Nanobody design against a DUF3848 domain protein

The target is a DUF3848 domain-containing protein from Ruminococcus, and the sequence used may represent just one domain. The site is mostly helical, formed by a stretch near the N-terminus and a second stretch further along the chain. All structures and binding effects described here are computed, and none has been measured.

Target sequence: MTDKNYNELLFKKVTQEHKELVEELEKLPANEALSRAYEKVIKEDLVCSIGDSNLTQNEARALLRLSHPLDALYSEWLHNDYSYNDILRDTIKDRATSAVREMKNQTLDAR

Starting nanobody: QVQLQESGGGLEQPGGSLRLSCATSGVTGRILMMGWYRQAPGKQRELVATFLGFSTTIYADFVEGRFTISRDNAKNTVYLQMNGLRPEDTAVYYCHAIIYLFSTSTFEEYWGQGTQVTVSS

Backbone model:
């Protein structure tokens, strides 16, 4: 008879870990805290996404065994830069494409 | 302020049913976890059932298919349908949420005041 759900426990652990990060950052001079803003934002995104990541009980248990699972997830994110860079490149391309369309429409309207 | 308000507790006979409701108010954030814990006299508070994120539901093993969690997202209200009640289900049932607050950019945990469920033999 098991009373544990490792997804529930993992989620609570990562939310507590994030709270500790915020408390740490609030003790720093503003320039040092700002230099870690990317870390804070990405860790928030990781916490918000973990419940919908379809982790099995065994996967959640494995992450729960880590002393700082949110740090581990963030480290994994940093090594997965192909996905993030693809999103950035697509975003830049999409906005530039829209800007070209806007420029052409202004030229047509001037006619 | 975020507030969680439970209702629907009461006295039932074994095999009976109750439906608990939990309404949230004052939320200026994103609800990431919302559900039910219980605490019987002399025991630690334990998870009963919860939503986690948009698509995940979690039930404690002791539920054994007897309870169903549901929600009305338009009202930010969560329900616990409790069927096949047993004397060991006697406890105070607490609504629980973890909410990302936009104002502070933090994850905060909230508890309701609790509603008593009593199943008498």
């Amino acid at each position: 008879m098991t009373d544990k759900n490792y997804n529930e426990l993992l989620f609570k652990k990562v939310t507590q870990e994030h709270k500790e990060l915020v408390e740490e950052l609030e003790k720093l001079p503003a320039n040092e805290a700002l230099s870690r803003a990317y870390e804070k934002v990405i860790k928030e995104d990781l916490v918000c996404s973990i419940g919908d990541s379809n982790l099995t009980q065994n996967e959640a248990r494995a992450l729960l065994r880590l002393s700082h699972p949110l740090d581990a997830l963030y480290s994994e994110w940093l090594h997965n830069d192909y996905s993030y860079n693809d999103i950035l490149r697509d975003t830049i391309k999409d906005r530039a494409t829209s800007a070209v369309r806007e420029m052409k429409n202004q030229t047509l309207d001037a006619r | 302020q975020v507030q969680l308000q439970e209702s629907g507790g009461g006295l039932e006979q074994p095999g009976g049913s109750l439906r608990l409701s939990c309404a949230t108010s004052g939320v200026t954030g994103r609800i990431l976890m919302m559900g039910w814990y219980r605490q019987a006299p002399g025991k630690q508070r334990e998870l009963v059932a919860t939503f986690l994120g948009f698509s995940t539901t979690i039930y404690a093993d002791f539920v054994e298919g007897r309870f169903t969690i549901s929600r009305d997202n338009a009202k930010n209200t969560v329900y616990l349908q409790m069927n096949g009640l047993r004397p060991e289900d006697t406890a105070v049932y607490y609504c629980h949420a973890i909410i990302y607050l936009f104002s502070t950019s933090t994850f905060e945990e909230y508890w309701g005041q609790g509603t008593q469920v009593t199943v008498s033999s």

Numbering is sequential along each chain and follows no antibody scheme. The site has a hydrophobic patch at target Phe11, Val47 and Cys48, with charged residues such as Glu8, Lys12, Lys19, Lys40, Glu44 and Asp52 around it. Each step mutates the nanobody and is compared with the template, the best design up to that point.

Step 1. In CDR3, Tyr100, which hydrogen bonds to target Glu44, goes to Lys, and Thr106, which rests on target Val22, goes to Leu. Predicted affinity falls. Lys100 forms a salt bridge with Glu44 but sits near target Lys40, so repulsion may offset the gain. Leu106 adds packing on target Lys19, while framework Tyr37 loses its hydrogen bonds to target Glu8 and Lys12.

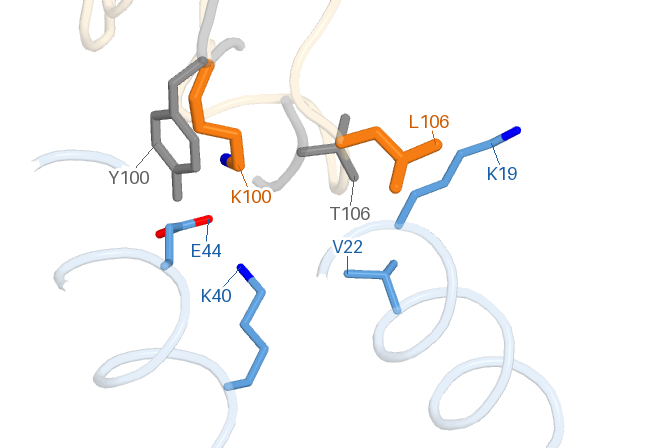
Tyr100 to Lys and Thr106 to Leu near target Lys19, Val22, Lys40 and Glu44, with old side chains gray, new ones orange and target residues blue. Here and below, any dashes link polar atoms that lie close in one sampled model; the text follows the consensus of the predictions, so the two can differ.

Step 2. Arg30 to Tyr and Leu32 to Ile in CDR1 come with Phe107 to Tyr in CDR3. Arg30 grazes target Cys48, Leu32 covers Phe11 and Cys48, and Phe107 lies among target Thr15, His18, Glu44, Val47 and Cys48. The variant comes out far behind in the prediction, with no reliable binding mode. An added hydroxyl may fit poorly in the enclosed space around Phe107, though any of the mutations could be responsible.

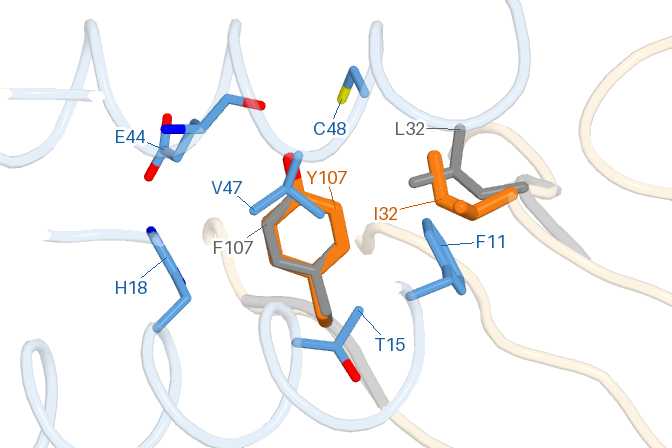
Phe107 to Tyr and Leu32 to Ile, laid onto the template's pose near target Phe11, His18, Val47 and Cys48.

Step 3. The mutations are Leu52 to Lys and Ser55 to Gly in CDR2, and His96 to Phe in CDR3. Leu52 contacts target Asn7, Phe11 and Gly51, Ser55 hydrogen bonds to Asp52, and His96 only brushes Lys12. Predicted affinity falls sharply, and the placement becomes uncertain. A charge against Phe11 and the missing serine hydroxyl are both plausible costs.

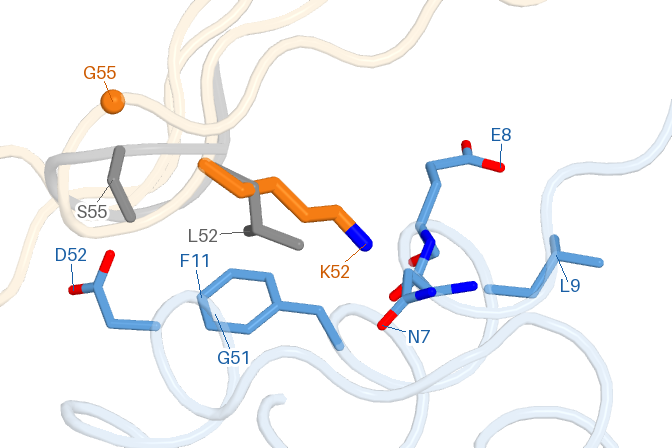
Leu52 to Lys and Ser55 to Gly, laid onto the template's pose near target Asn7, Phe11, Gly51 and Asp52.

Step 4. Ser55 to Ala alters a partner of target Asp52, and Phe107 to Met replaces the ring beside target His18 and Val47. The pair is expected to hurt, and the model cannot dock it with confidence. Alanine offers no side-chain hydrogen bond, and flexible methionine may fill the space less well than a flat ring.

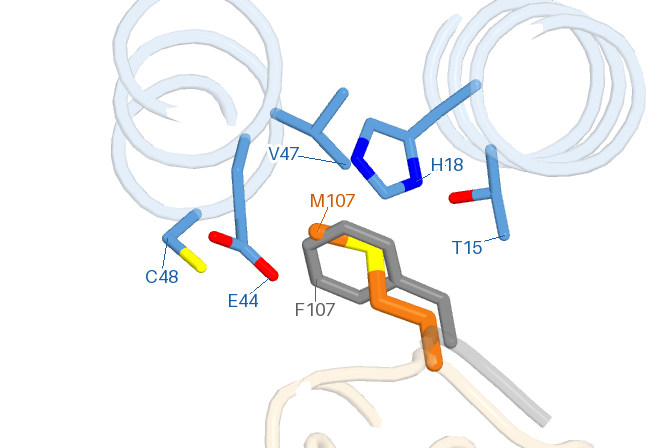
Phe107 to Met among target Thr15, His18, Glu44, Val47 and Cys48.

Step 5. Leu32 to Ile and Leu52 to His change two residues lying on target Phe11, while Thr56 to Tyr changes one that hydrogen bonds to the backbone of target Gly51. Predicted affinity drops steeply. No dependable complex emerges, so it is only a guess that the new rings crowd CDR2.

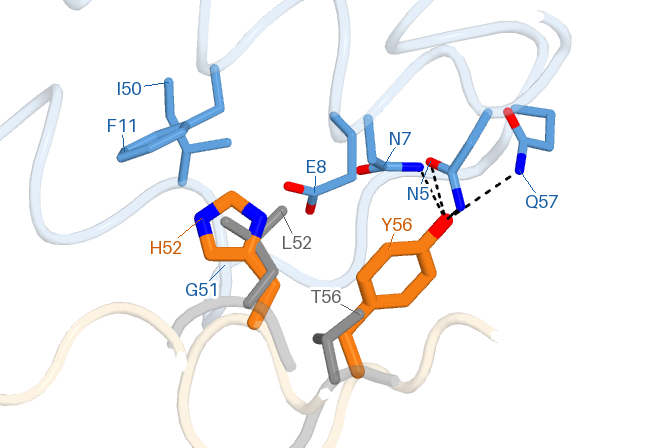
Leu52 to His and Thr56 to Tyr near target Asn7, Glu8, Phe11 and Gly51.

Step 6. Ser55, bonded to target Asp52, goes to Arg, and CDR3 Ile98, packed against target Phe11, goes to Glu. This is expected to hurt badly, and it leaves the binding mode unresolved. Although arginine could in principle pair with Asp52, burying a carboxylate against Phe11 is probably costly.

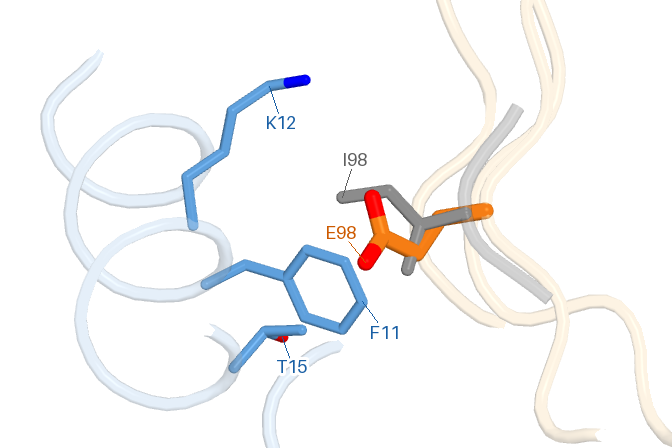
Ile98 to Glu beside target Phe11, Lys12 and Thr15.

Step 7. Tyr100 to Ile and Phe107 to Glu replace two aromatic residues that both touch target Glu44. The design lands far behind in the prediction, without a trustworthy placement. Isoleucine cannot supply the tyrosine's hydrogen bond, and Glu107 would bring negative charge next to Glu44 and the nonpolar Val47.

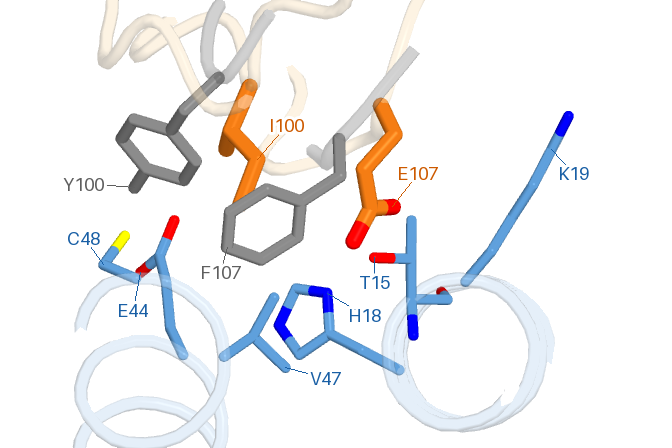
Phe107 to Glu and Tyr100 to Ile near target His18, Glu44, Val47 and Cys48.

Step 8. Leu52, on target Asn7, Phe11 and Gly51, goes to Ile. Phe54, which leans on target Asp52 and bonds to it through the backbone, goes to Ser. Predicted affinity rises, and this becomes the template. Ile52 retains Phe11 and Gly51, Ser54 adds a side-chain hydrogen bond to Asp52, and binder Ser55 and Thr56 gain bonds to the Gly51 backbone. A hydroxyl likely suits the aspartate better than a phenyl ring does, though the two mutations are not separated.

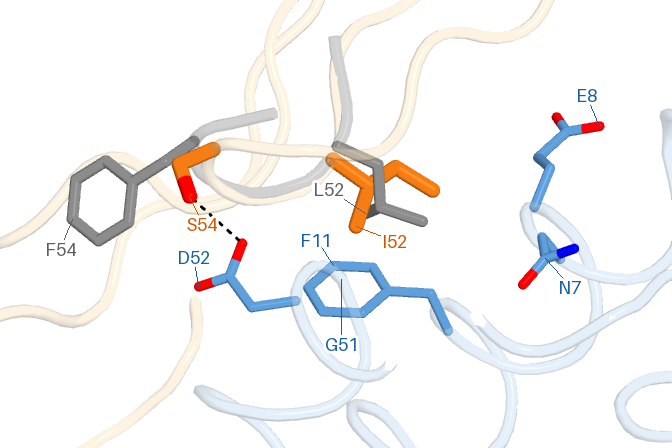
Leu52 to Ile and Phe54 to Ser near target Asn7, Phe11, Gly51 and Asp52.

Step 9. CDR3 receives Ile98 to Thr, Phe107 to Trp and Glu109 to Asp. In the template, Ile98 touches target Phe11, Phe107 sits between the helices, and Glu109 just reaches target Lys12. A large fall in affinity is predicted, with no settled orientation. Tryptophan may be too bulky, and threonine gives Phe11 less nonpolar cover.

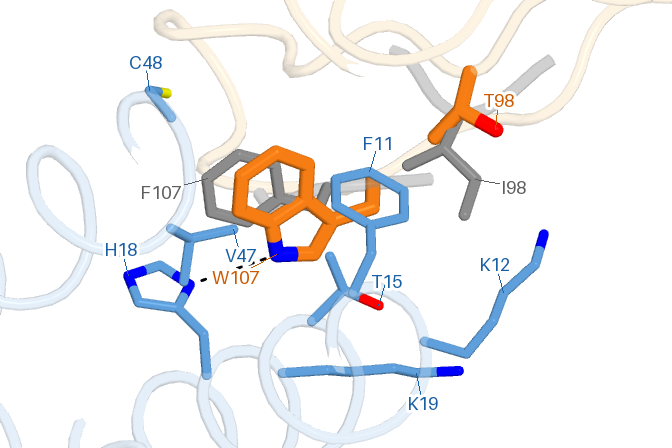
Phe107 to Trp and Ile98 to Thr near target Phe11, Thr15, His18 and Val47.

Step 10. Ile58 in CDR2, lying along target Lys4, Asn7 and Glu8, goes to Asn, and Glu108 in CDR3, salt-bridged to target Lys19, goes to Asp. The variant comes out behind in the prediction. Asn58 touches target Asn5 and bonds to the Glu8 backbone, while the shorter Asp108 finds no lasting partner. Binder Ser55 also lets go of Asp52, which suggests an unfavorable shift of CDR2.

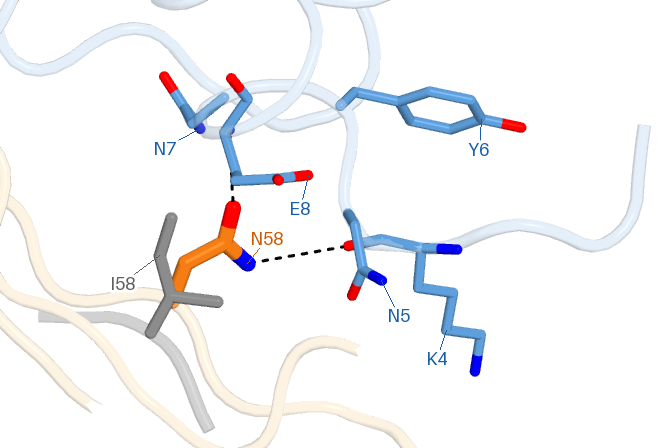
Ile58 to Asn beside target Lys4, Asn5, Asn7 and Glu8.

Step 11. Arg30 to Glu and Gly53 to Ser alter residues at the fringe of contact, the first near target Cys48 and the second near Gly51 and Asp52. Predicted affinity is about unchanged, so the template stays. Glu30 remains peripheral. Ser53 packs against Gly51, but binder Thr56 loses its backbone bond to that residue, perhaps an even trade.

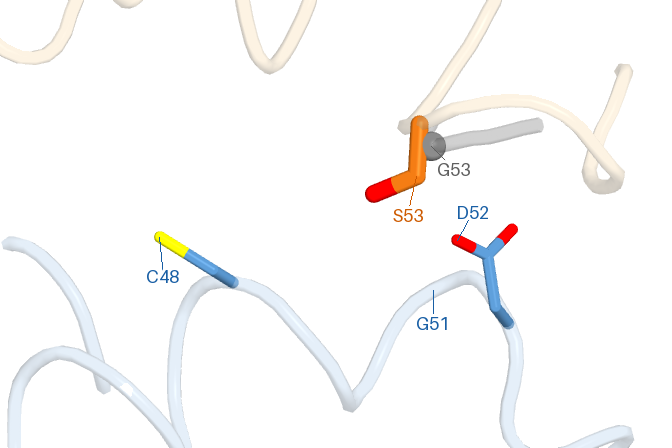
Gly53 to Ser near target Cys48, Gly51 and Asp52.

Step 12. Gly53 to Ser is combined with Thr56 to Gln and Ser105 to Gly. Gly53 is close to target Gly51, Thr56 hydrogen bonds to the Gly51 backbone, and the backbone of Ser105 in CDR3 bonds to target Lys40. The prediction comes out level, and the template is kept. Ser53 bonds to the Cys48 and Gly51 backbones, Gln56 reaches target Asn7, and Gly105 preserves the Lys40 bond. Bonds to Gly51 from binder positions 55 and 56 disappear, possibly cancelling the gains.

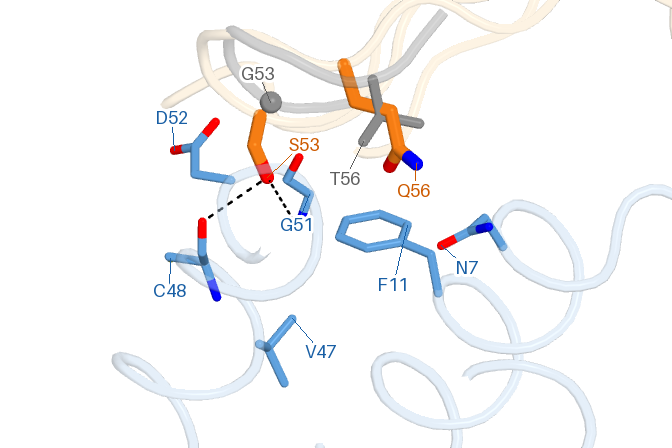
Gly53 to Ser and Thr56 to Gln near target Asn7, Cys48, Gly51 and Asp52.

Step 13. The mutations are Ile52 to Tyr, at target Phe11 and Gly51, Gly53 to His, near Gly51 and Asp52, and Tyr100 to Lys, at Glu44. Predicted affinity falls a long way, and no convincing complex is found. Two neighboring rings may not fit where CDR2 runs close to the target backbone.

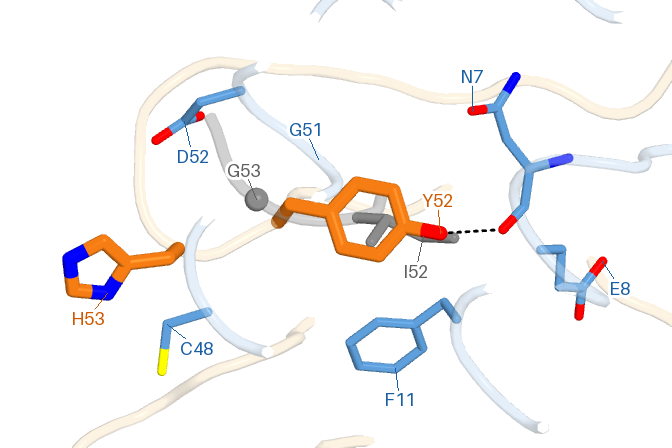
Ile52 to Tyr and Gly53 to His near target Phe11, Cys48, Gly51 and Asp52.

Step 14. Thr56, bonded to target Gly51, goes to His, and Thr106, against target Val22, goes to Met. These mutations are expected to hurt. His56 keeps a bond to Gly51 and touches Asn7, and Met106 stays on Val22. However, binder Ser55 loses its bonds to Gly51 and Asp52, so the ring may be displacing the loop.

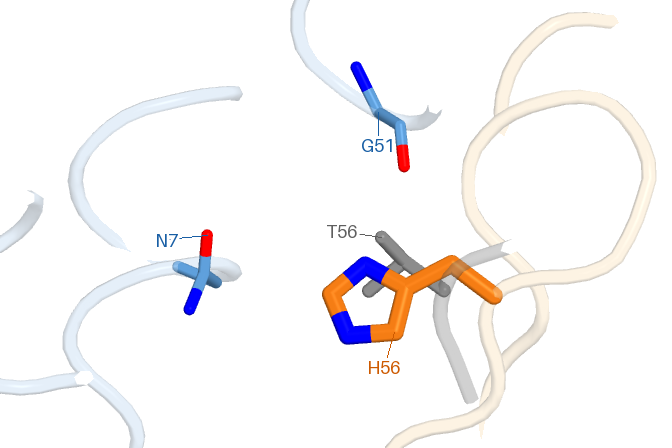
Thr56 to His beside target Asn7 and Gly51.

Step 15. Thr56 to Gln, Ser105 to Gly and Glu108 to Ser change the partners of target Gly51, Lys40 and Lys19, respectively. The design comes out ahead in the prediction and is the new template. Gln56 bonds to Asn7, Gly105 holds Lys40, and Ser108 gives up the salt bridge. Binder Ile98 gains contact with target Lys12 and Thr15, and Thr106 bonds to His18. Comparison with step 12 hints that Ser108 lets CDR3 settle better, but that variant also carries Ser53.

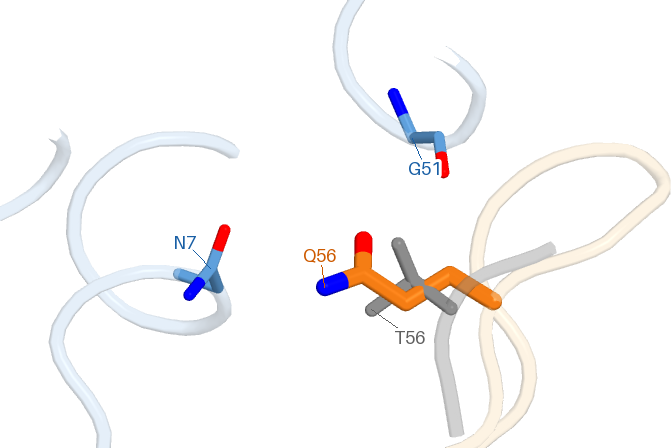
Thr56 to Gln beside target Asn7 and Gly51.

Step 16. Ser55 goes to Lys, Ile98 to Leu and Gly105 to Leu. Ser55 bonds to target Asp52, Ile98 spans Phe11, Lys12 and Thr15, and Gly105 bonds to Lys40. Predicted affinity falls heavily. Lys55 hardly reaches Asp52, Leu98 loses Lys12, and Leu105 loses the Lys40 bond. Binder Arg30 picks up a salt bridge with Asp52, which apparently cannot make up for the close contacts of the smaller residues.

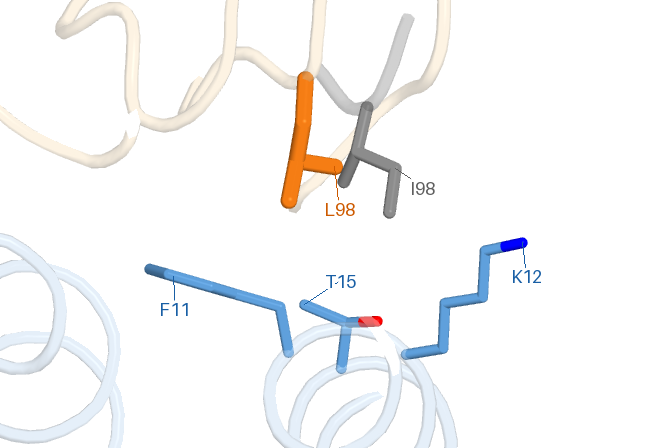
Ile98 to Leu beside target Phe11, Lys12 and Thr15.

Step 17. Ser54 to Pro alters a partner of target Asp52, Ile98 to Val a contact with Phe11, and Phe107 to Met the ring against His18 and Val47. The combination is expected to hurt greatly, and its placement is unreliable. Proline has neither a backbone NH nor a hydroxyl to offer Asp52, and the other two mutations probably thin the hydrophobic packing.

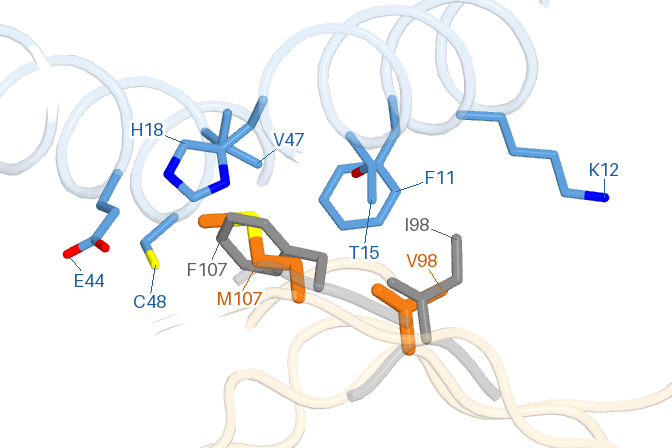
Phe107 to Met and Ile98 to Val near target Phe11, Thr15, His18 and Val47.

Step 18. Arg30 goes to Glu, Leu32 to Pro and Gly53 to Ser. Arg30 skims target Cys48, Leu32 lies on Phe11 and Cys48, and Gly53 is near Asp52. Predicted affinity rises, and all three mutations are kept. Pro32 maintains both contacts, Glu30 has no stable partner, and Ser53 bonds to the backbones of target Cys48 and Gly51. Since the other two mutations are neutral in step 11, proline may contribute by stiffening CDR1, although the templates differ.

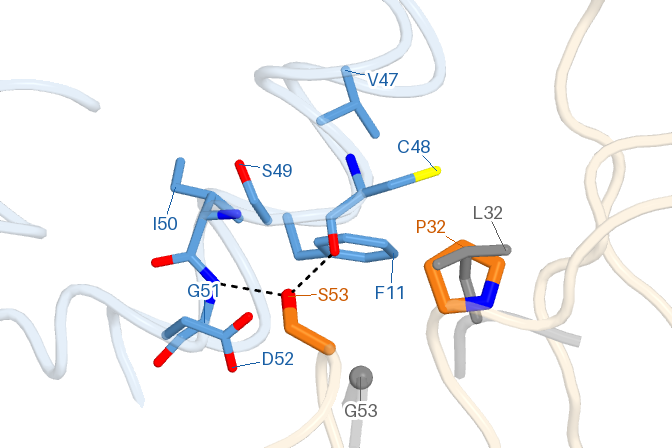
Gly53 to Ser and Leu32 to Pro near target Phe11, Cys48, Ser49 and Gly51.

The best design comes from step 18 and carries Glu30, Pro32, Ile52, Ser53, Ser54, Gln56, Gly105 and Ser108. It is far ahead of the starting nanobody in the prediction, and its interface is modelled with confidence.

Final nanobody: QVQLQESGGGLEQPGGSLRLSCATSGVTGEIPMMGWYRQAPGKQRELVATFISSSQTIYADFVEGRFTISRDNAKNTVYLQMNGLRPEDTAVYYCHAIIYLFSTGTFSEYWGQGTQVTVSS

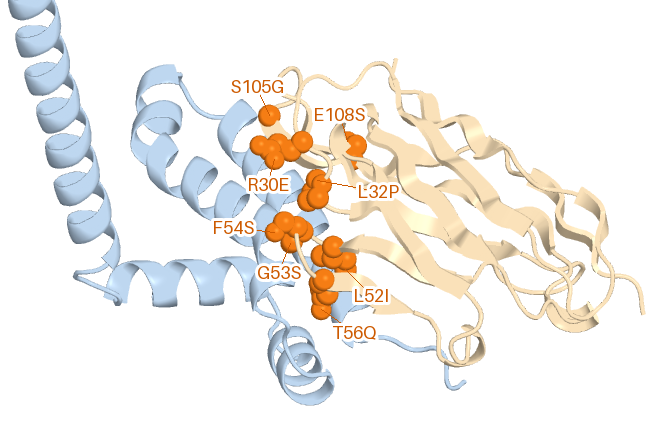
The final complex, with the target pale blue, the nanobody pale orange and side chains that differ from the start as orange spheres.

The predictions favor a nonpolar center, with binder Pro32, Met33, Ile52 and Ile98 around target Phe11, and Phe107 against target Thr15, His18, Val47 and Cys48. Every variant replacing Ile98 or Phe107 comes out behind, though always with other mutations present.

Along target Cys48 to Asp52, they favor small hydroxyl side chains at binder positions 53 to 55, with Gln56 reaching target Asn7 and Ile58 packing nearby. The rim is held by binder Tyr37 at target Glu8 and Lys12, Tyr100 at Glu44, the Gly105 backbone at Lys40, Thr106 at His18 and Glu109 at Lys12. The salt bridge to target Lys19 appears dispensable.

The predictions argue against charges in the hydrophobic center, rings at binder positions 52, 53 and 56, long basic residues at 55 or 100, and mutations that pull Ser55 away from target Asp52.